Editing a minibinder against a MerR family transcriptional regulator

The target is a MerR family transcriptional regulator from Ligilactobacillus equi, or possibly one domain of it: MESMSKGDFILEKNPTFSIVENLNISIGDISDLTKVSPRQLRYWEEKGYIHPQKCSHESKQRKYSLYTLIKVFHVKQFLDEGFTLKVAVQKAEEKKQKRMAIGSFFKERAEVEVITLADQSYQIDFGLSDDGEYQVLGIVNQTGVSLKVLPRQEN

The starting design is a minibinder of 66 residues: SKKKKMKRLLKLFLKLLEQFDKIFDKLAKSEDEDDSERYEVLVIELILMYVLFDRLAFKLTRLVKE

In silico complex, binder last:
């Protein structure tokens, strides 16, 4: 019976963002969405803080991934809080690492049950919190997705 | 238009990211006494926000598939 920790990760194949490897976002769209000017974005690229996406196409157009959009979004927020660019980039990278750890946790939970309710509504039962005190349910219907966190029911 | 739909979805993605950040920041600021029950609820809410991110990322990928 070997120890199962170590050496392994729990193999998270396909964190939430893996599907977006094919998503290509122009510098103009990043600029419009984040309010960071294209000149600032080119400067950040020159400093090595962001990188254009490498794709199999032979286009010379600069395209960026969703991860880059998220990074620019966070760097901008930290700059608005008064940090220097170098520190803002460090903080954005730290946020990314924490988000990826949470995504790994979610991927492990992807085996939770989905219950069909009447009429195109679905309930996702994420189970109980680790301490057993809360039940977490997602409701998916035509209007969207909502989250319910309830104290555990006694049954 | 395809490009307009993409920008709307990206705006929604960033709005969800802001909500994610708020929940995350609450978790980082656990300064009161032992509030482990509230802490676990916030962690679970972050996990479920990740479901929303995954679905939105999937829609974005399908929209820009070429």
């Amino acid at each position: 019976m070997e120890s199962m920790s170590k050496g392994d990760f729990i193999l998270e194949k396909n964190p939430t963002f893996s599907i977006v490897e094919n998503l290509n976002i122009s510098i103009g769209d990043i600029s419009d969405l984040t309010k960071v000017s294209p000149r600032q974005l080119r400067y950040w690229e020159e400093k090595g803080y962001i990188h254009p996406q490498k794709c199999s196409h032979e286009s010379k157009q600069r395209k960026y991934s969703l991860y880059t959009l998220i990074k620019v979004f966070h760097v901008k927020q930290f700059l608005d809080e008064g940090f220097t660019l170098k520190v803002a980039v460090q903080k954005a990278e730290e946020k990314k690492q924490k988000r990826m750890a949470i995504g790994s946790f979610f991927k492990e939970r992807a085996e939770v049950e989905v219950i069909t309710l009447a009429d195109q509504s679905y309930q996702i039962d994420f189970g109980l919190s680790d301490d057993g005190e809360y039940q977490v349910l997602g409701i998916v219907n035509q209007t969207g997705v909502s989250l319910k966190v309830l104290p555990r029911q006694e049954n | 238009s395809k490009k307009k739909k993409m920008k709307r979805l990206l705006k929604l993605f960033l709005k969800l990211l802001e909500q994610f950040d708020k929940i995350f920041d609450k978790l980082a600021k656990s300064e009161d006494e032992d509030d482990s029950e509230r802490y676990e609820v916030l962690v679970i809410e972050l996990i479920l926000m990740y479901v929303l991110f995954d679905r939105l990322a999937f829609k974005l990928t399908r929209l820009v598939k070429e």

The site is largely helical. The binder's first helix lies along a hydrophobic patch formed by target Leu33, Leu69, Ile70 and Phe73, with acidic Asp29 and Asp32 at one end and His74, Lys95, Lys98 and Arg99 toward the other. Its second helix meets target Phe17, Ile102 and Phe106. All structures here, and all judgments of how an edit affects binding, are computed rather than measured. Each step edits the running best, which at first is the starting design.

What does Asp21Asn + Asp25Glu do in the binder's first helix? It is predicted to diminish binding. Binder Asp21 starts with a hydrogen bond to target His74, and Asp25 with a salt bridge to target Lys95, but the variant cannot be placed reliably. Removing one charge and lengthening the other side chain may upset this polar region, though the effects cannot be separated.

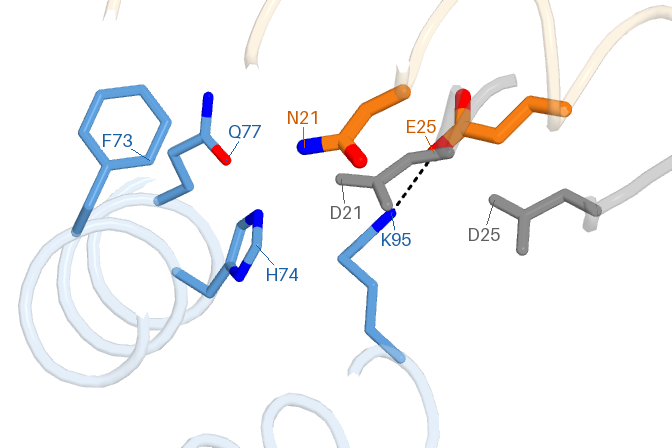
Asp21Asn + Asp25Glu near target His74 and Lys95, with old side chains gray, new ones orange and target residues blue. Each close-up shows one of several predicted models, with close polar atoms joined by dashes; the text counts only contacts that most of the models share.

How does Leu48Ile + Arg55Tyr fare in the second helix? It is predicted to be tolerated, and the running best stays. Neither original residue has a steady target contact. Ile48 only grazes target Ile124, Val140 and Val145, and Tyr55 finds no partner. The binder shifts and its Lys3 loses a salt bridge to target Asp29, with no evident net cost.

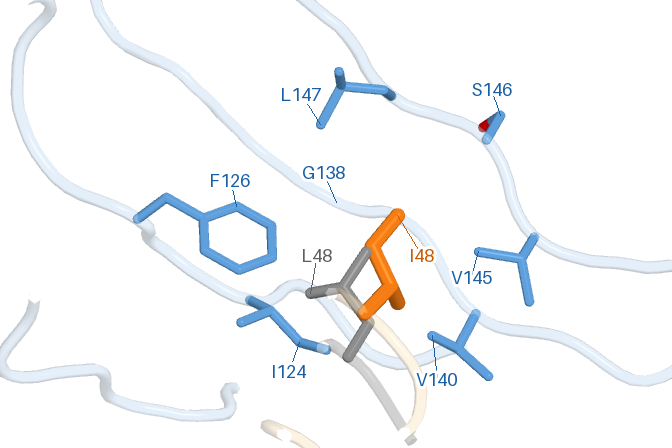
Leu48Ile with target Ile124, Val140 and Val145.

What follows from Leu17Gly + Asp21Asn? The modelled interaction gets weaker. Binder Leu17 rests against target Ile70, Phe73 and His74, a helical turn from Asp21, and the variant has no dependable placement. Glycine removes that hydrophobic side chain and tends to loosen helices, a plausible cause, although Asn21 may contribute.

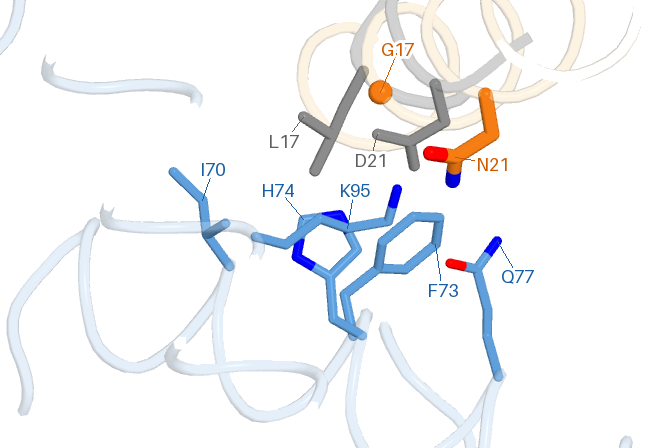
Leu17Gly + Asp21Asn laid onto the earlier design's pose, with target Ile70, Phe73 and His74.

What is the effect of Leu10Lys + Phe58Ile, one edit in each helix? The pair is predicted to be damaging. Binder Leu10 nestles among target Ile25, Leu33 and Leu69, whereas Phe58 has no lasting contact. No trustworthy complex emerges, and a charge in that hydrophobic pocket seems the likelier reason.

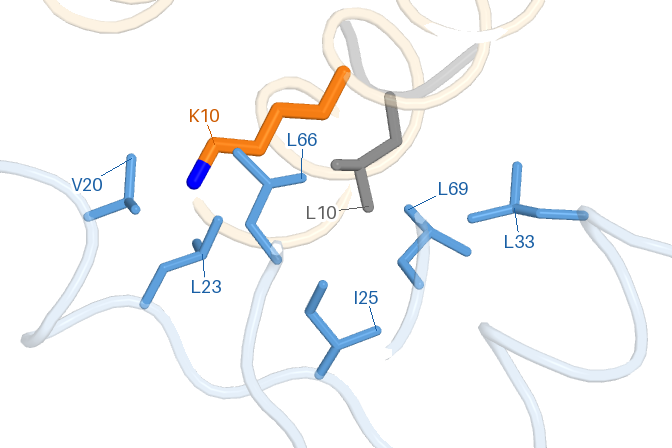
Leu10Lys laid onto the earlier design's pose, with target Ile25, Leu33 and Leu69.

How does Asp21His + Phe53Trp compare with the running best? It underperforms in silico. Histidine replaces the small acid paired with target His74, while tryptophan enlarges a residue that only brushes target Phe17. The new contacts are uncertain. Another setback involving binder Asp21 suggests that aspartate matters there, though it has never been changed alone.

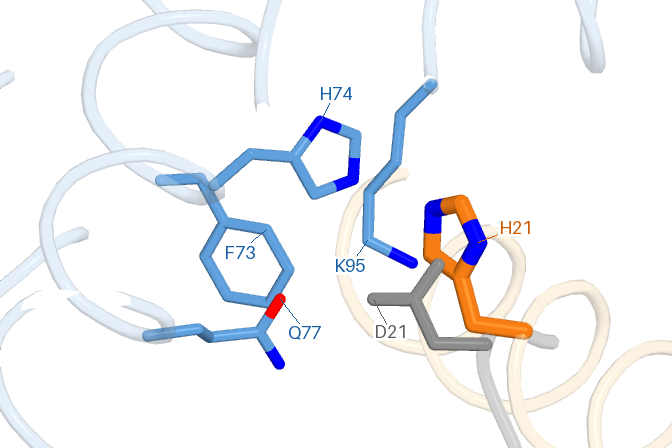
Asp21His with target Phe73, His74, Gln77 and Lys95.

What comes of larger side chains in the second helix, Ile47Tyr + Tyr50Trp? Predicted affinity is about unchanged, and neither edit is kept. In a shifted pose, Tyr47 retains isoleucine's contact with target Phe106, reaches Ala110, Ile124 and Phe126, and hydrogen bonds to the Glu111 backbone. Binder Trp50 keeps target Gly103 and Phe106 and adds Lys107, but gives up Phe17, Ile102 and tyrosine's hydrogen bond to the Arg99 backbone. Gains and losses may cancel.

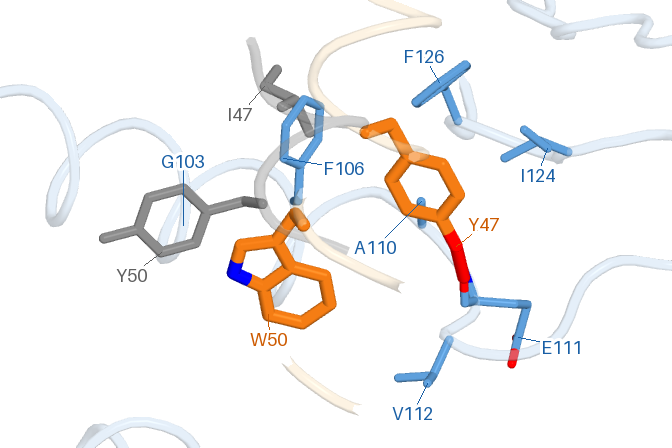
Ile47Tyr + Tyr50Trp with target Gly103, Phe106, Glu111, Ile124 and Phe126.

Where does Leu10Tyr + Glu45Trp lead? Predicted affinity decreases. Binder Glu45 has no steady partner to lose, so suspicion falls on position 10, although the variant's placement is unresolved. Tyrosine may be too bulky or polar for the pocket of target Ile25, Leu33 and Leu69. Like the lysine result, this fits a preference for a compact, nonpolar side chain.

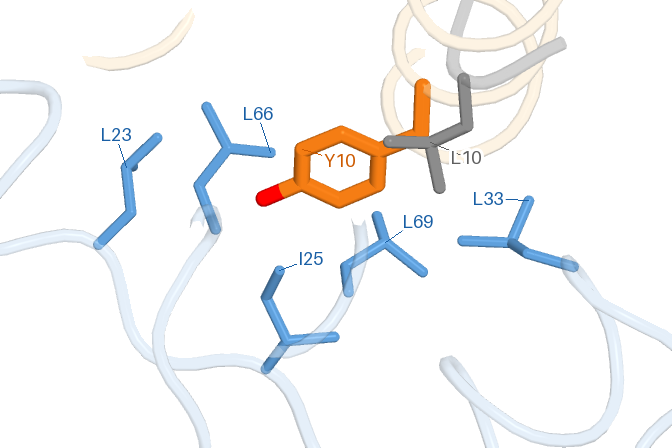
Leu10Tyr with target Ile25, Leu33 and Leu69.

What happens with Leu48Arg + Tyr50Trp? The modelled interaction holds about level, and the running best is unchanged. Arg48 skims target Val140, where leucine had no steady contact. Trp50 keeps none of tyrosine's contacts, and binder Lys3 again loses its salt bridge. The contacts do not explain why these losses cost so little.

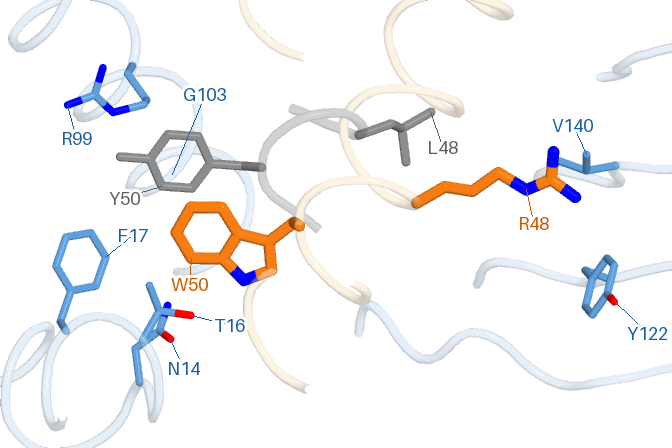
Leu48Arg + Tyr50Trp with target Phe17, Arg99, Gly103 and Val140.

How do smaller side chains, Phe13Leu + Leu17Val, fare in the first helix? They are predicted to be tolerated, but are not carried forward. Leu13 still meets target Leu66 and Ile70, while Val17 keeps target Ile70 and loses Phe73 and His74. Binder Asp21 and Phe53 settle against target His74 and Thr16, respectively. This patch appears to accept some trimming if the side chains stay hydrophobic.

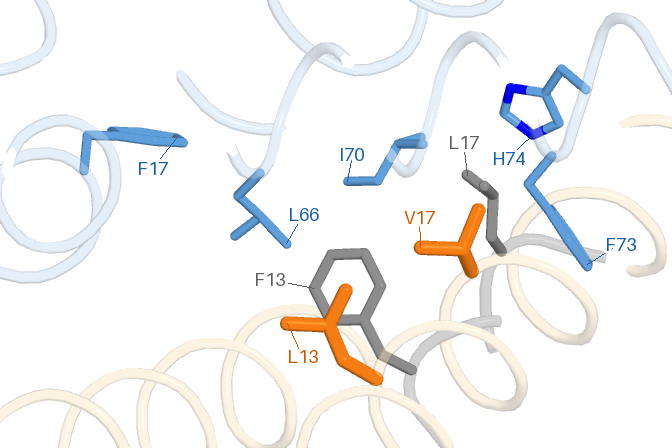
Phe13Leu + Leu17Val with target Leu66, Ile70, Phe73 and His74.

What does Lys7Trp + Glu37Gln do? It is predicted to diminish binding. Binder Lys7 forms salt bridges with target Asp29 and Asp32, while binder Glu37 has no regular partner. The variant yields no reliable arrangement, plausibly because tryptophan cannot supply the positive charge that suits this acidic spot.

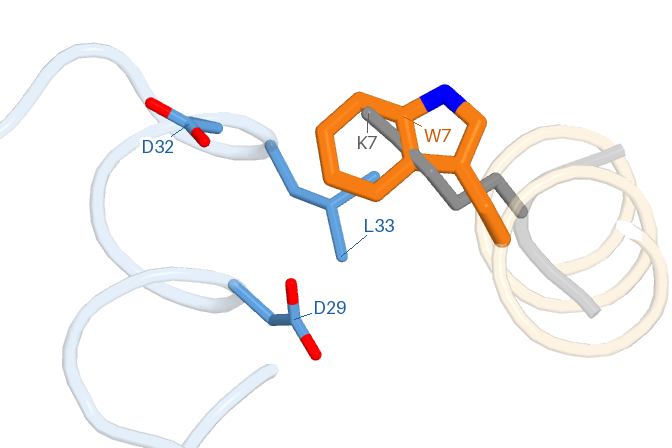
Lys7Trp with target Asp29, Asp32 and Leu33.

How does Lys3His + Ile47Tyr compare? It outperforms the starting design in silico and becomes the running best. His3 lies against target Asp29 and replaces lysine's salt bridge with a hydrogen bond. Tyr47 again extends beyond target Phe106 to Ala110, Ile124 and Phe126, this time with binder Tyr50 retained. Covering more hydrophobic surface is a reasonable explanation, but neither edit is tested alone.

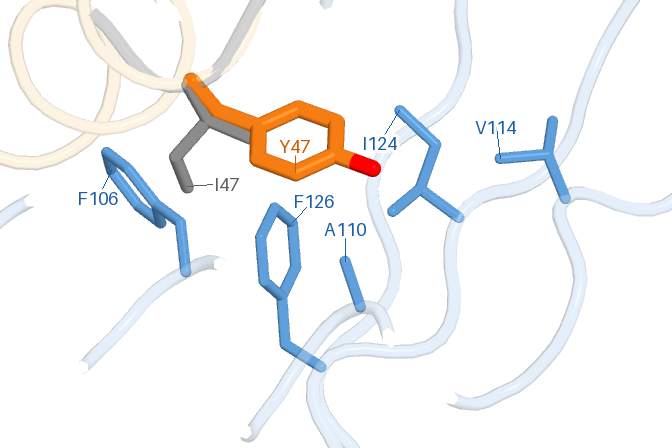
Ile47Tyr, with the old binder laid onto the new pose, near target Phe106, Ala110, Ile124 and Phe126.

What is the result of Phe20His + Asp21Asn, neighbors in the first helix? The modelled interaction gets weaker. In the running best, Phe20 leans on target Arg99, and Asp21 hydrogen bonds to target His74 while touching Lys95. The variant's position is uncertain. A smaller, more polar ring may cover the arginine less well, and asparagine again removes a charge suited to these basic surroundings.

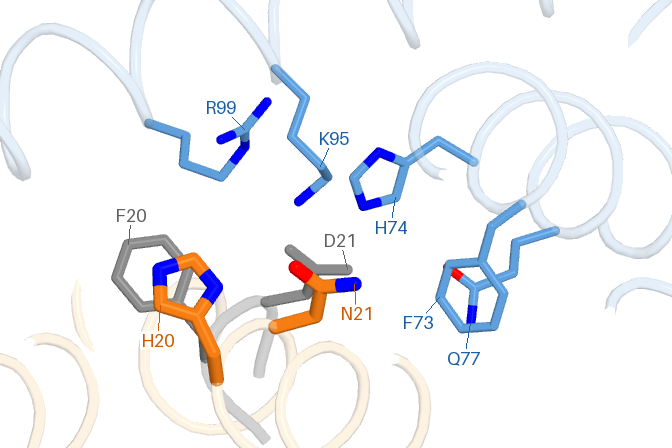
Phe20His + Asp21Asn with target His74, Lys95 and Arg99.

What about Phe20Tyr + Ala28Glu, in the same helix? Predicted affinity increases, and both edits join the running best. Tyr20 preserves the contact with target Arg99, and Glu28 forms a salt bridge with target Lys98 where alanine had no partner. Binder Tyr50 regains its hydrogen bond to the target Arg99 backbone and closes against Arg99 and Ile102, while binder Met6 loses target Leu23. The new charge pair may help, though its share is unknown.

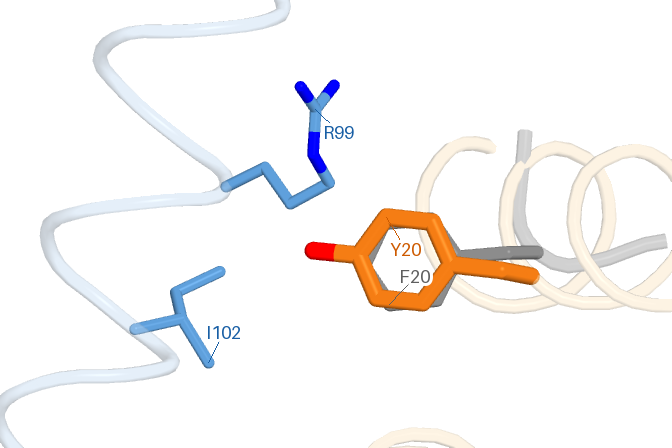
Phe20Tyr with target Arg99 and Ile102.

Where does Leu17Phe + Tyr47Asp leave the design? It underperforms in silico by a wide margin. Aspartate puts a charge where binder Tyr47 covered target Phe106, Ile124 and Phe126, and phenylalanine may crowd the space binder Leu17 filled beside target Ile70, Phe73 and His74. With no credible model of the complex, either or both could be responsible.

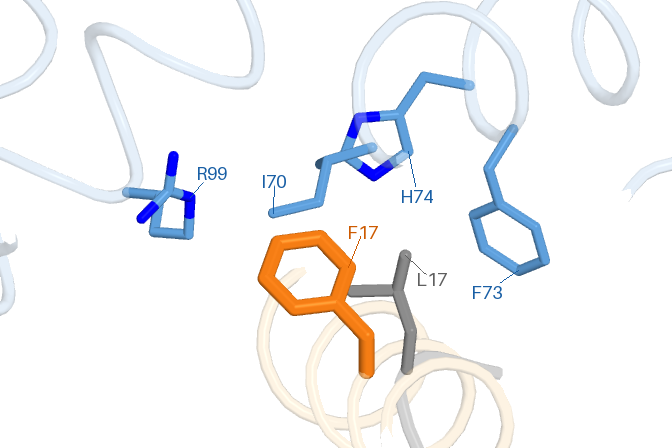
Leu17Phe with target Ile70, Phe73 and His74.

What follows from Phe24Ile + Glu40Leu? The pair is predicted to boost binding and is carried forward. Glu40 touched target Leu147, whereas Leu40 lies along target Val145, Ser146 and Leu147. Ile24 only brushes target Lys98 and Ile102, which phenylalanine met more fully. Binder Asp25 also loses its salt bridge to target Lys95, and binder Ala57 its contact with target Ile19. A better hydrophobic match to the target's strand may outweigh these losses.

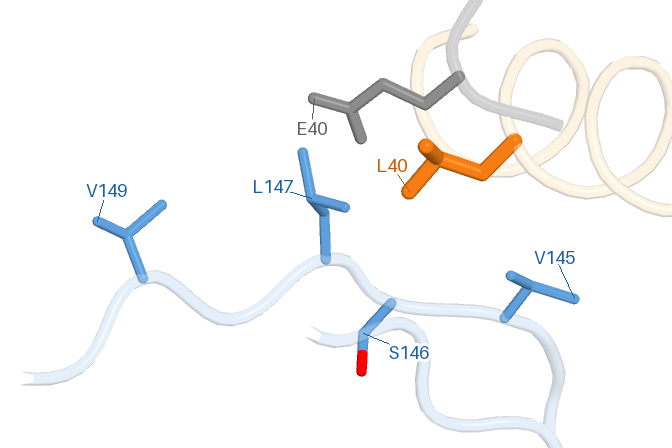
Glu40Leu with target Val145, Ser146 and Leu147.

How does Ala57Leu + Phe58Ala fare, late in the second helix? It is predicted to be advantageous and gives a new running best. Ala57 scarcely reached target Thr16 and Val20, while the longer Leu57 sits against target Phe17 and Val20. Binder position 58 has no steady contact before or after. The contacts point toward leucine filling a hydrophobic gap, though an effect of Ala58 cannot be excluded.

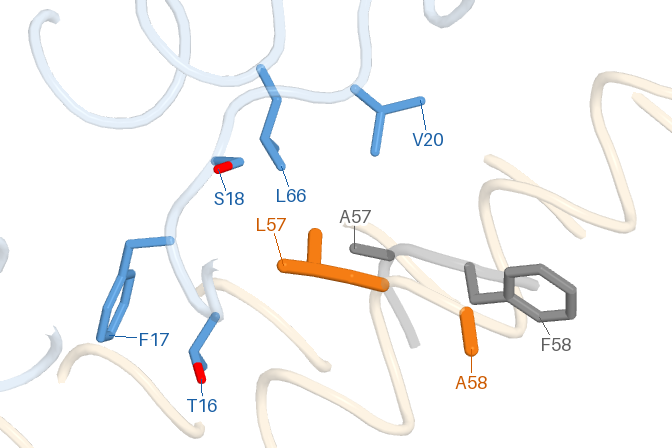
Ala57Leu + Phe58Ala with target Thr16, Phe17 and Val20.

What does Tyr50Trp + Thr61Glu do? It is predicted to be damaging and is not kept. Trp50 touches target Arg99, Gly103 and Phe106, but lacks tyrosine's contacts with Leu11 and Ile102 and its hydrogen bonds to the Arg99 and Gly103 backbones. Glu61 meets target Ile19, where threonine grazed target Val20. Binder Ile24, Tyr47 and Leu57 gain target Ile102, Val112 and Ile19, respectively. Since Trp50 was tolerated in earlier pairs, the cost may come from a charge beside a hydrophobic residue, or from Tyr50 mattering more in this design.

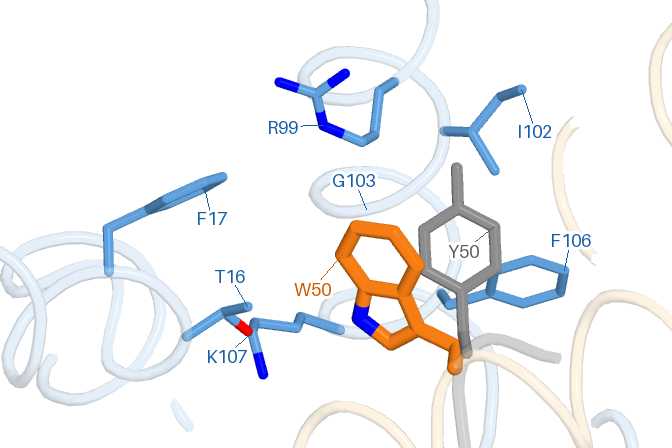
Tyr50Trp with target Arg99, Ile102, Gly103 and Phe106.

The best design overall carries Lys3His + Phe20Tyr + Phe24Ile + Ala28Glu + Glu40Leu + Ile47Tyr + Ala57Leu + Phe58Ala. Its interface is confidently modelled, and it far outperforms the starting design in silico: SKHKKMKRLLKLFLKLLEQYDKIIDKLEKSEDEDDSERYLVLVIELYLMYVLFDRLLAKLTRLVKE

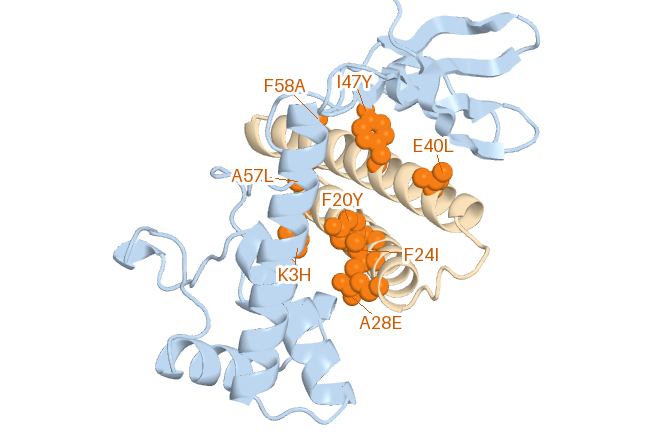
The whole final complex, with the target pale blue, the binder pale orange and side chains that differ from the start as orange spheres.

For this target, the predictions favor a first helix with a hydrophobic center and charge-matched ends. Binder Leu10, Phe13, Leu14 and Leu17 cover the patch around target Leu33, Ile70 and Phe73, with smaller hydrophobic residues tolerated at 13 and 17. At one end, binder Lys7 and His3 meet the target's acidic spot around Asp29. At the other, binder Asp21 pairs with target His74 and Lys95, an aromatic Tyr20 lies against target Arg99, and Glu28 pairs with target Lys98.

On the second helix, they favor broad hydrophobic coverage: Leu40 against target Leu147, Tyr47 over target Phe106 and Phe126, and Leu57 beside target Phe17 and Val20. Binder Tyr50 adds both a ring and hydrogen bonds to the target backbone, and no variant with tryptophan there shows a predicted gain.

The predictions argue against lysine or tyrosine at binder position 10, glycine or phenylalanine at 17, histidine at 20, acids at 47 and perhaps 61, and giving up Lys7 or Asp21. Because every edit comes paired with another, each of these preferences remains an inference.